# Nanobody mutations at the helix and C-terminal tail of a Mut7-C RNAse domain-containing protein

## Target surface and starting sequence

The target is a bacterial Mut7-C RNAse domain-containing protein. The nanobody covers a patch where a helix, a strand and the C-terminal tail meet. The patch is mixed in character, with an exposed aromatic ring, basic and acidic side chains close together, and a tail that is part greasy and part acidic.

No assay stands behind this note: the structures and the effects on binding are all computed, not measured.

Target sequence: MRSDMDNSRHRFVADVMLGKLARWLRLLGCDVLYDNSGEDSSLLATALSENRILITHDTELARRAKSNGYLVETEGTENQLREIIRWFDIEPVLYGDRCPECNGTISEVPRESIEGEVPEYTYRTHNTFRRCENCGRIFWVGSHRELAQEDLKRILSNPVED

Starting nanobody sequence: EVQLVESGGGLVQAGESLRLSCAASGSLSDIVAMGWYRQPPGKQREGVAAIYGESSTKYAESVKGRFAISKANAKNTVYLQMNSLRPEDTAVYYCKVETKRVSYWGQGTQVTVSS

Numbering runs sequentially along each chain, so nanobody positions do not follow an antibody scheme.

On the target, R86 and W87 lie on the helix, Y70 and L71 on the strand, E73 and D89 in loops, and P159, V160 and D162 in the tail. In the starting model, the nanobody's CDR2 does much of the work. Its K58 forms a salt bridge with target E73, packs on Y70, E73 and W87, and hydrogen-bonds to the backbone of L71. Y52 packs on R86 and V160, and S56 on D162. From CDR3, K96 pairs with target D89 and E98 with R86. Framework residue R45 also pairs with D89, and K64 with E73.

## Trial 1: Y52→H + T57→N + Y59→F

Entry — Y52→H + T57→N + Y59→F, binder against the target: a large predicted regression from the running best. The parent sequence stays as it is. All three positions are in CDR2. Y52 packs on target R86 and V160, T57 has no steady contact, and Y59 only grazes W87. The model finds no reliable placement for the variant. Histidine is smaller and more polar than tyrosine, which may suit V160 less well, but the three changes are not separated.

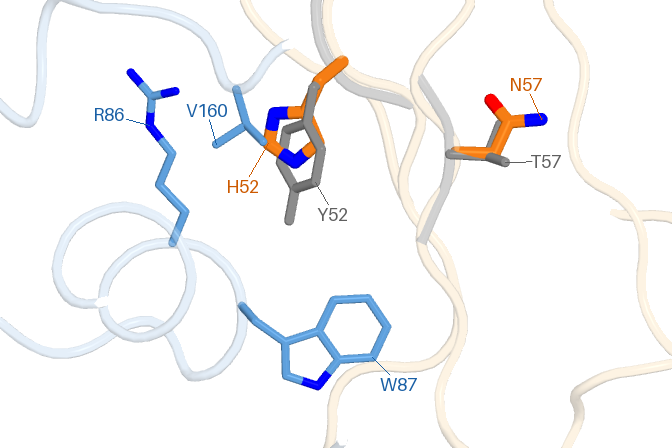
Close-up of Y52→H and T57→N near target R86, W87 and V160, with the old side chains gray, the new ones orange and the target's residues blue. Only one of the repeated predictions is pictured each time, with dashes for its possible hydrogen bonds; the discussion ignores those that don't recur across predictions.

## Trial 2: I31→L + V32→A + S56→F

Swapping in I31→L + V32→A + S56→F is predicted to leave the nanobody a much weaker binder of the target, so the parent sequence is kept. I31 and V32, in CDR1, have no steady contact in the parent. S56, in CDR2, packs on target D162. No trustworthy pose emerges for the variant. One plausible factor is that F56 sets a bulky, nonpolar ring beside an acidic residue, where a small polar side chain sat before.

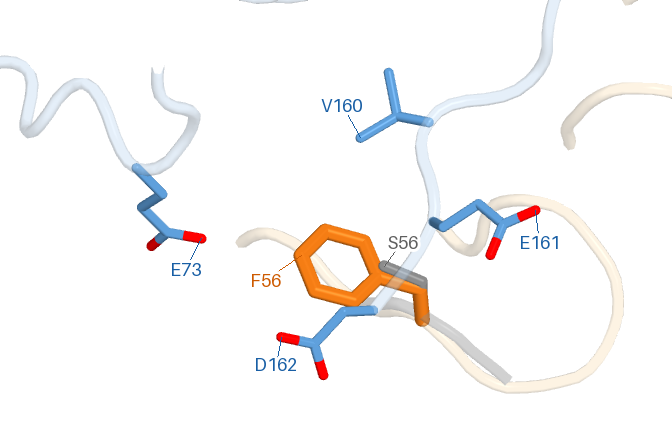
Close-up of S56→F near target E73, V160, E161 and D162.

## Trial 3: S56→D + T57→L + Y59→F

Annotation for S56→D + T57→L + Y59→F: strongly affinity-reducing, as predicted. The parent sequence is unchanged. S56 is again the position with a clear contact, on target D162, while T57 makes none that lasts and Y59 touches W87 only lightly. The model cannot place this variant with confidence. D56 probably brings a negative charge towards the negative charge of D162, though its share of the loss is not isolated.

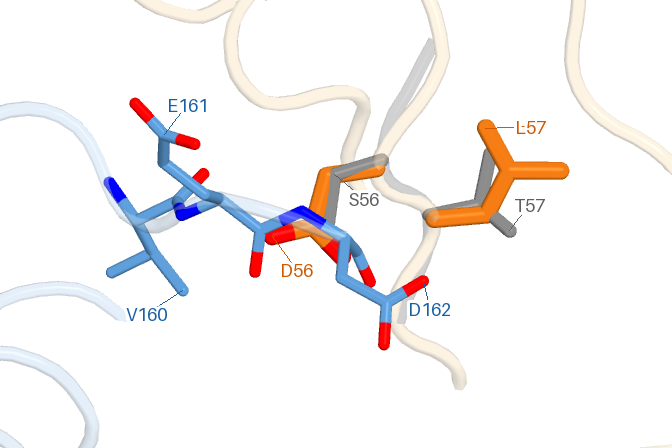
Close-up of S56→D and T57→L near target V160, E161 and D162.

## Trial 4: T57→G + K58→D + Y59→D

By the model's reckoning, the T57→G + K58→D + Y59→D variant is a far weaker binder than the running best, and it is not carried forward. In the parent, CDR2 residue K58 pairs with target E73, packs on Y70 and W87, and reaches the backbone of L71. The variant's pose is too uncertain to read new contacts from. The likeliest problem is charge reversal, since D58 would face E73 with like charge.

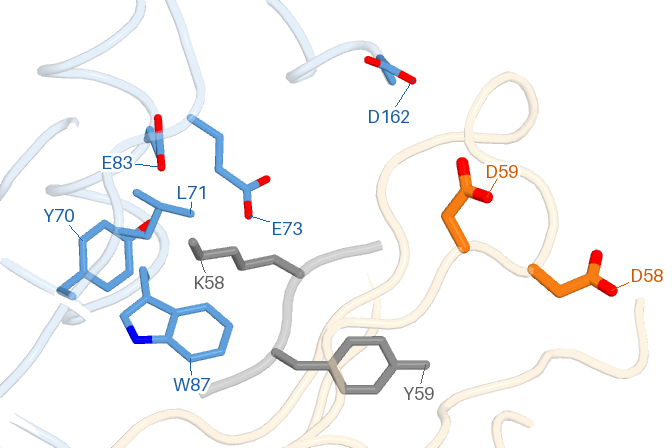
Close-up of K58→D and Y59→D near target Y70, L71, E73, E83, W87 and D162.

## Trial 5: Y52→R + T57→S + Y59→H

Entry — Y52→R + T57→S + Y59→H, binder against the target: predicted to be a severe regression from the running best. The parent sequence stands. Y52 gives up its aromatic packing on target R86 and V160, while T57 and Y59 have little contact to lose. The modelled complex is unreliable. R52 would place a positive charge near R86, also positive, which is a reasonable but unproven explanation.

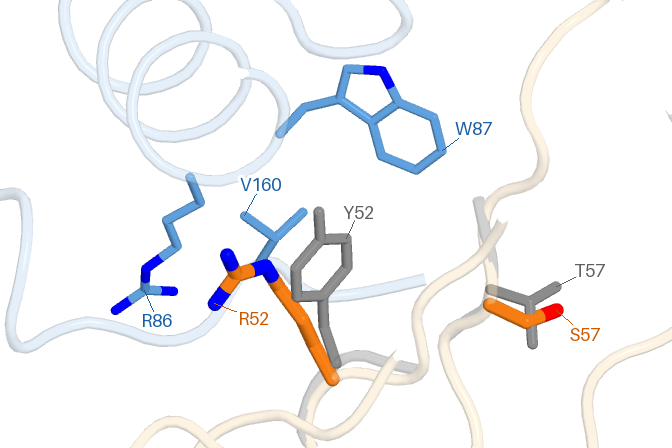
Close-up of Y52→R and T57→S near target R86, W87 and V160.

## Trial 6: S56→H + K58→T + K96→Y

Swapping in S56→H + K58→T + K96→Y should, on the model's prediction, leave a much weaker binder of the target. The parent sequence remains in place. K58, in CDR2, and K96, in CDR3, pair with target E73 and D89 respectively, and S56 packs on D162. The variant has no dependable pose. Neither threonine nor tyrosine carries lysine's positive charge, so losing both salt bridges probably contributes.

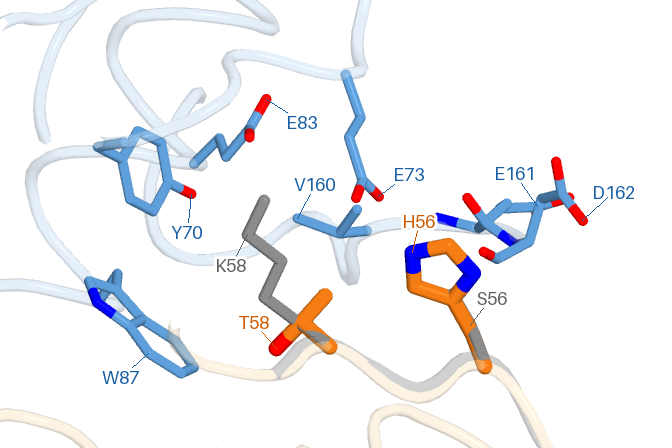
Close-up of K58→T and S56→H near target Y70, E73, E83, W87, V160, E161 and D162.

## Trial 7: A50→G + Y59→W + E98→T

Annotation for A50→G + Y59→W + E98→T: predicted to be heavily affinity-reducing. The parent sequence is retained. A50 and Y59, both in CDR2, make only light contact with target W87, whereas E98, in CDR3, forms a salt bridge with R86. No confident arrangement is returned. T98 is uncharged and cannot keep that salt bridge, which may account for part of the result.

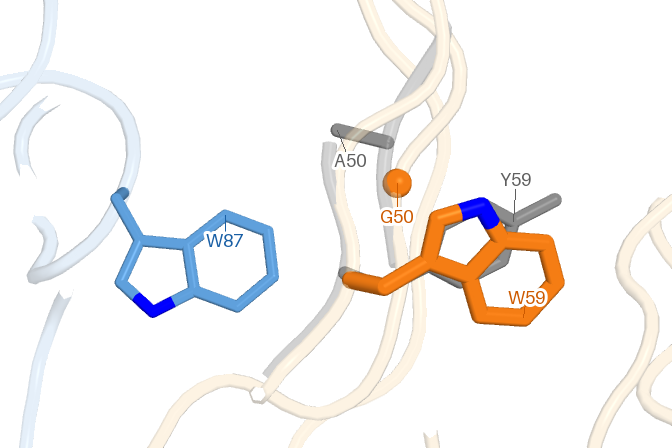
Close-up of A50→G and Y59→W near target W87.

## Trial 8: K58→Y + Y59→L + E98→W

By the model's reckoning, the K58→Y + Y59→L + E98→W variant is a far weaker binder than the running best, which therefore stays as the parent. K58 and E98 are the charged partners of target E73 and R86, and Y59 adds little. The model does not settle on a pose. Both new aromatic residues offer surface but no full charge, so the two salt bridges presumably go.

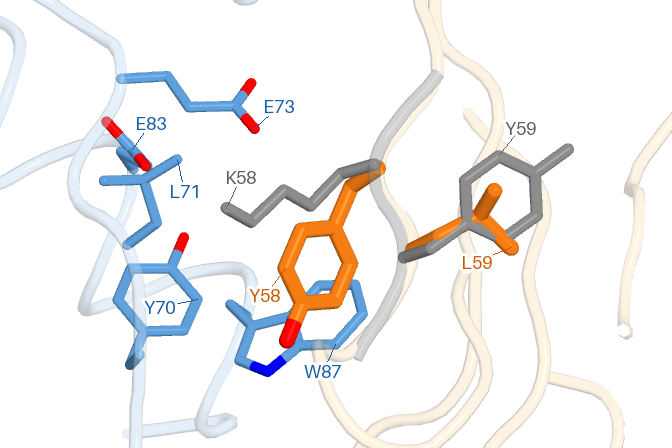
Close-up of K58→Y and Y59→L near target Y70, L71, E73, E83 and W87.

## Trial 9: A50→P + T57→K + K58→R

Entry — A50→P + T57→K + K58→R, binder against the target: a steep regression from the running best, by prediction. The parent sequence is not replaced. K58 holds target E73, and arginine keeps the positive charge, so simple charge loss does not explain this result. A50 barely meets W87 and T57 has no steady partner. With no reliable pose, the contacts leave the cause open.

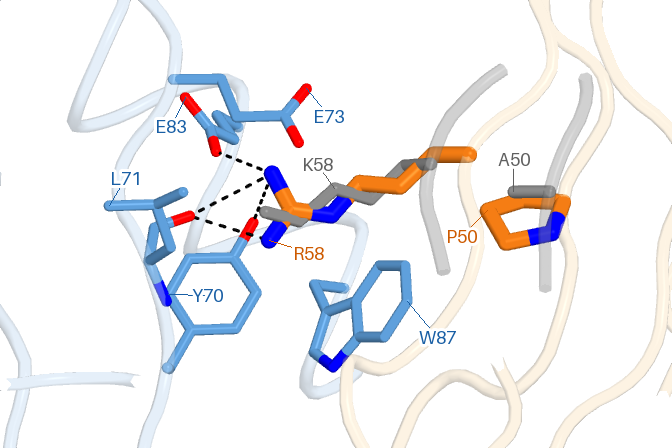
Close-up of K58→R and A50→P near target Y70, L71, E73, E83 and W87.

## Trial 10: L28→I + A33→W + Y52→F

Swapping in L28→I + A33→W + Y52→F is predicted to leave the nanobody a much stronger binder of the target, and this variant becomes the parent sequence. A33, in CDR1, has no steady contact beforehand; W33 packs on target R86, W87 and V160. F52 keeps the packing on V160 but gives up R86, and position 28 stays out of contact. Elsewhere, V32 now packs on P159, E98 packs on R86, and K96 hydrogen-bonds to the backbone of R86, while Y37 loses its bond to the backbone of W87. The broad aromatic surface of W33 is a likely contributor, but the three mutations are not tested apart.

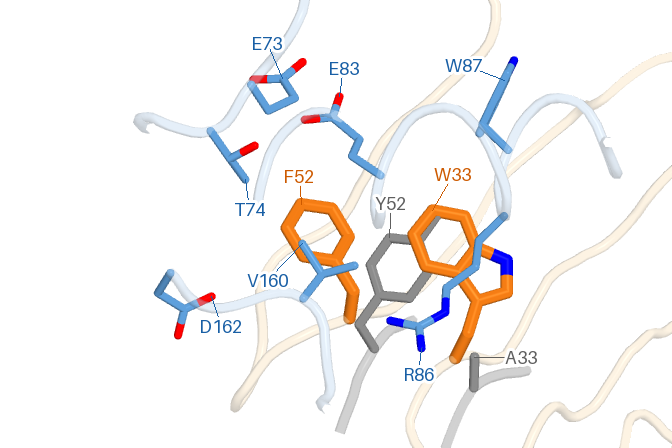
Close-up of Y52→F and A33→W near target E73, T74, E83, R86, W87, V160 and D162.

## Trial 11: V32→A + W33→K + T57→E

Annotation for V32→A + W33→K + T57→E: sharply affinity-reducing, according to the prediction. The Trial 10 variant remains the parent sequence. V32 packs on target P159, and W33 on R86, W87 and V160; T57 has no steady contact. The new variant lacks a confident pose. K33 swaps a large aromatic side chain for a positive charge near R86, an exchange that probably hurts.

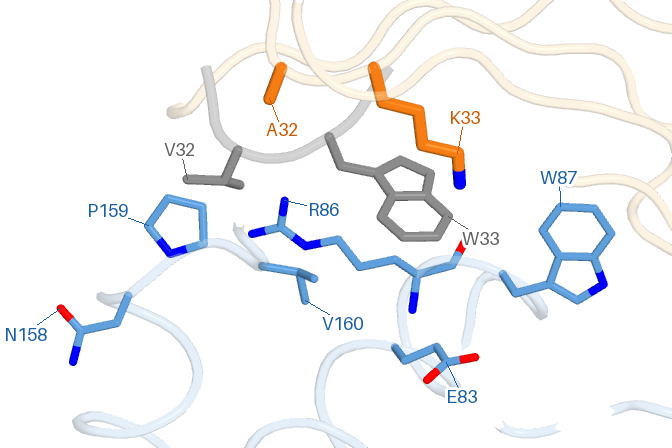
Close-up of W33→K and V32→A near target E83, R86, W87, N158, P159 and V160.

## Trial 12: F52→W + G53→T + S56→I

By the model's reckoning, the F52→W + G53→T + S56→I variant is a much weaker binder than the running best, and the parent sequence holds. Here the contacts can be read, and the pose shifts. F52 packs on target V160, but W52 packs on E83. S56 hydrogen-bonds to D162, but I56 packs on E73. T53 has no steady contact. W33 loses W87 and V160, K96 loses the backbone of R86, and E61 gains K66. The larger side chain of W52 may not fit the parent arrangement, though any of the three could drive the shift.

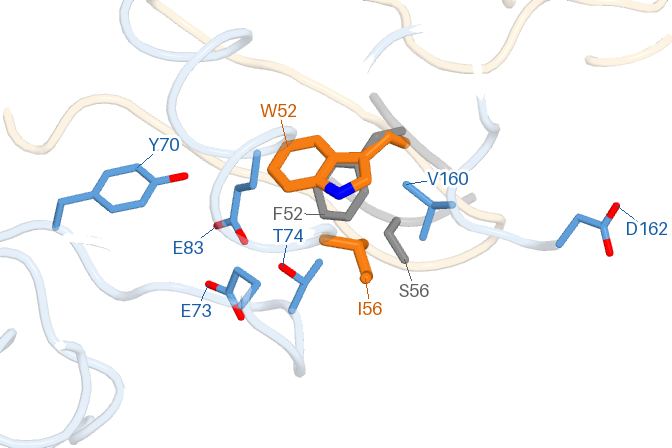
Close-up of F52→W and S56→I near target Y70, E73, T74, E83, V160 and D162.

## Trial 13: G53→Y + E54→R + Y59→W

Entry — G53→Y + E54→R + Y59→W, binder against the target: a marked regression from the running best, as modelled. The parent sequence is unaltered. In CDR2, G53 lightly touches target V160 and D162, and the backbone of E54 hydrogen-bonds to D162 although its acidic side chain lies close to that like charge. R54 would relieve the repulsion, yet the model finds no confident pose. The contacts do not explain why.

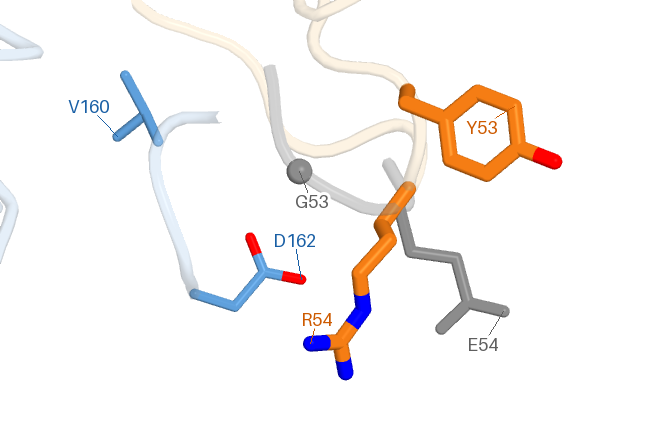
Close-up of E54→R and G53→Y near target V160 and D162.

## Trial 14: V32→I + T57→L + Y59→H

Swapping in V32→I + T57→L + Y59→H is predicted to leave a stronger binder of the target, a clear gain though not labelled a large one. It becomes the new parent sequence. I32 packs on target P159 as V32 does, L57 has no steady contact, and H59 still only brushes W87. K96 loses its hydrogen bond to the backbone of R86. Isoleucine's slightly larger nonpolar side chain may help against P159, but the contacts listed barely account for the gain.

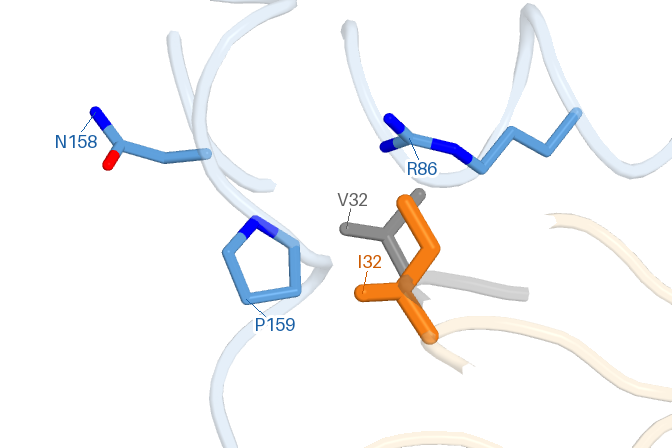
Close-up of V32→I near target R86, N158 and P159.

## Trial 15: S55→D + S56→A + E98→Q

Annotation for S55→D + S56→A + E98→Q: strongly affinity-reducing in the model's prediction. The Trial 14 variant stays the parent sequence. S55 lightly touches target D162, S56 hydrogen-bonds to it, and E98 both packs on and pairs with R86. No dependable pose is found. Q98 is close to glutamate in size but uncharged, so the lost salt bridge is a probable factor among three simultaneous changes.

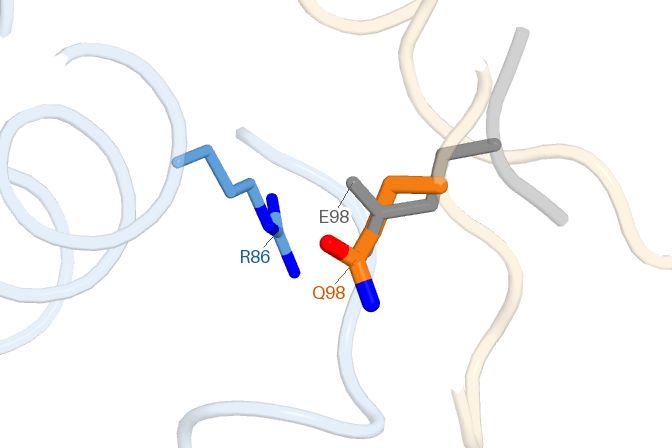
Close-up of E98→Q near target R86.

## Final sequence

The best design by prediction is the Trial 14 variant, which carries L28→I, V32→I, A33→W, Y52→F, T57→L and Y59→H relative to the start. Its modelled interface is confident.

Final nanobody sequence: EVQLVESGGGLVQAGESLRLSCAASGSISDIIWMGWYRQPPGKQREGVAAIFGESSLKHAESVKGRFAISKANAKNTVYLQMNSLRPEDTAVYYCKVETKRVSYWGQGTQVTVSS

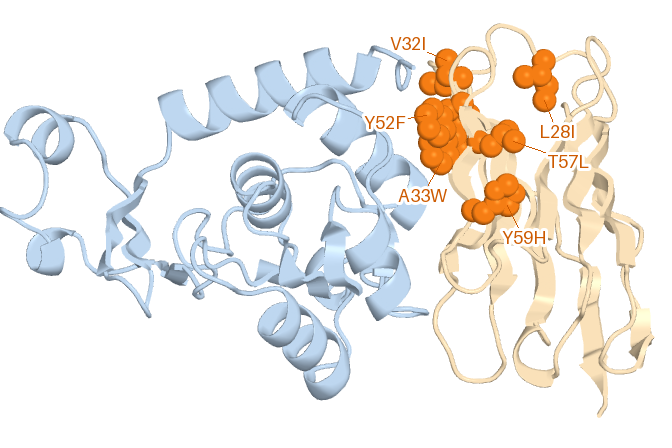
The whole final complex, with the target pale blue, the nanobody pale orange and the side chains that differ from the start as orange spheres.

## What this target wants from a binder

The predictions favor a nonpolar centre ringed by matched charges. In the final model, nanobody W33 covers target R86, W87 and V160, I32 meets P159, and F52 packs on E73 and V160. Position 33 appears to want a large aromatic side chain, and position 52 a phenylalanine: histidine, arginine and tryptophan there all come with large predicted losses. Position 32 favors a branched nonpolar side chain over alanine. Each of these readings comes from combined mutations.

Around that centre, K58 is best left alone. It serves target E73, Y70, W87 and L71 at once, and aspartate, threonine, tyrosine and even arginine all appear in losing variants. E98 should stay acidic to pair with R86, since threonine, tryptophan and glutamine all coincide with losses. K96 and R45 supply positive charge for D89, although K96 is tested only once and R45 never.

Near D162, small and polar S56 is the safest choice, as phenylalanine, aspartate, histidine, isoleucine and alanine all fare badly in company. Adding acid beside D162 or E73, or positive charge beside R86, looks unwise. E54 is a caution against applying that rule mechanically, because the variant that replaces it with arginine is also predicted to be much weaker. Positions 57 and 59 look more permissive: L57 and H59 each occur in both a losing and a winning combination, so their neighbours probably matter more.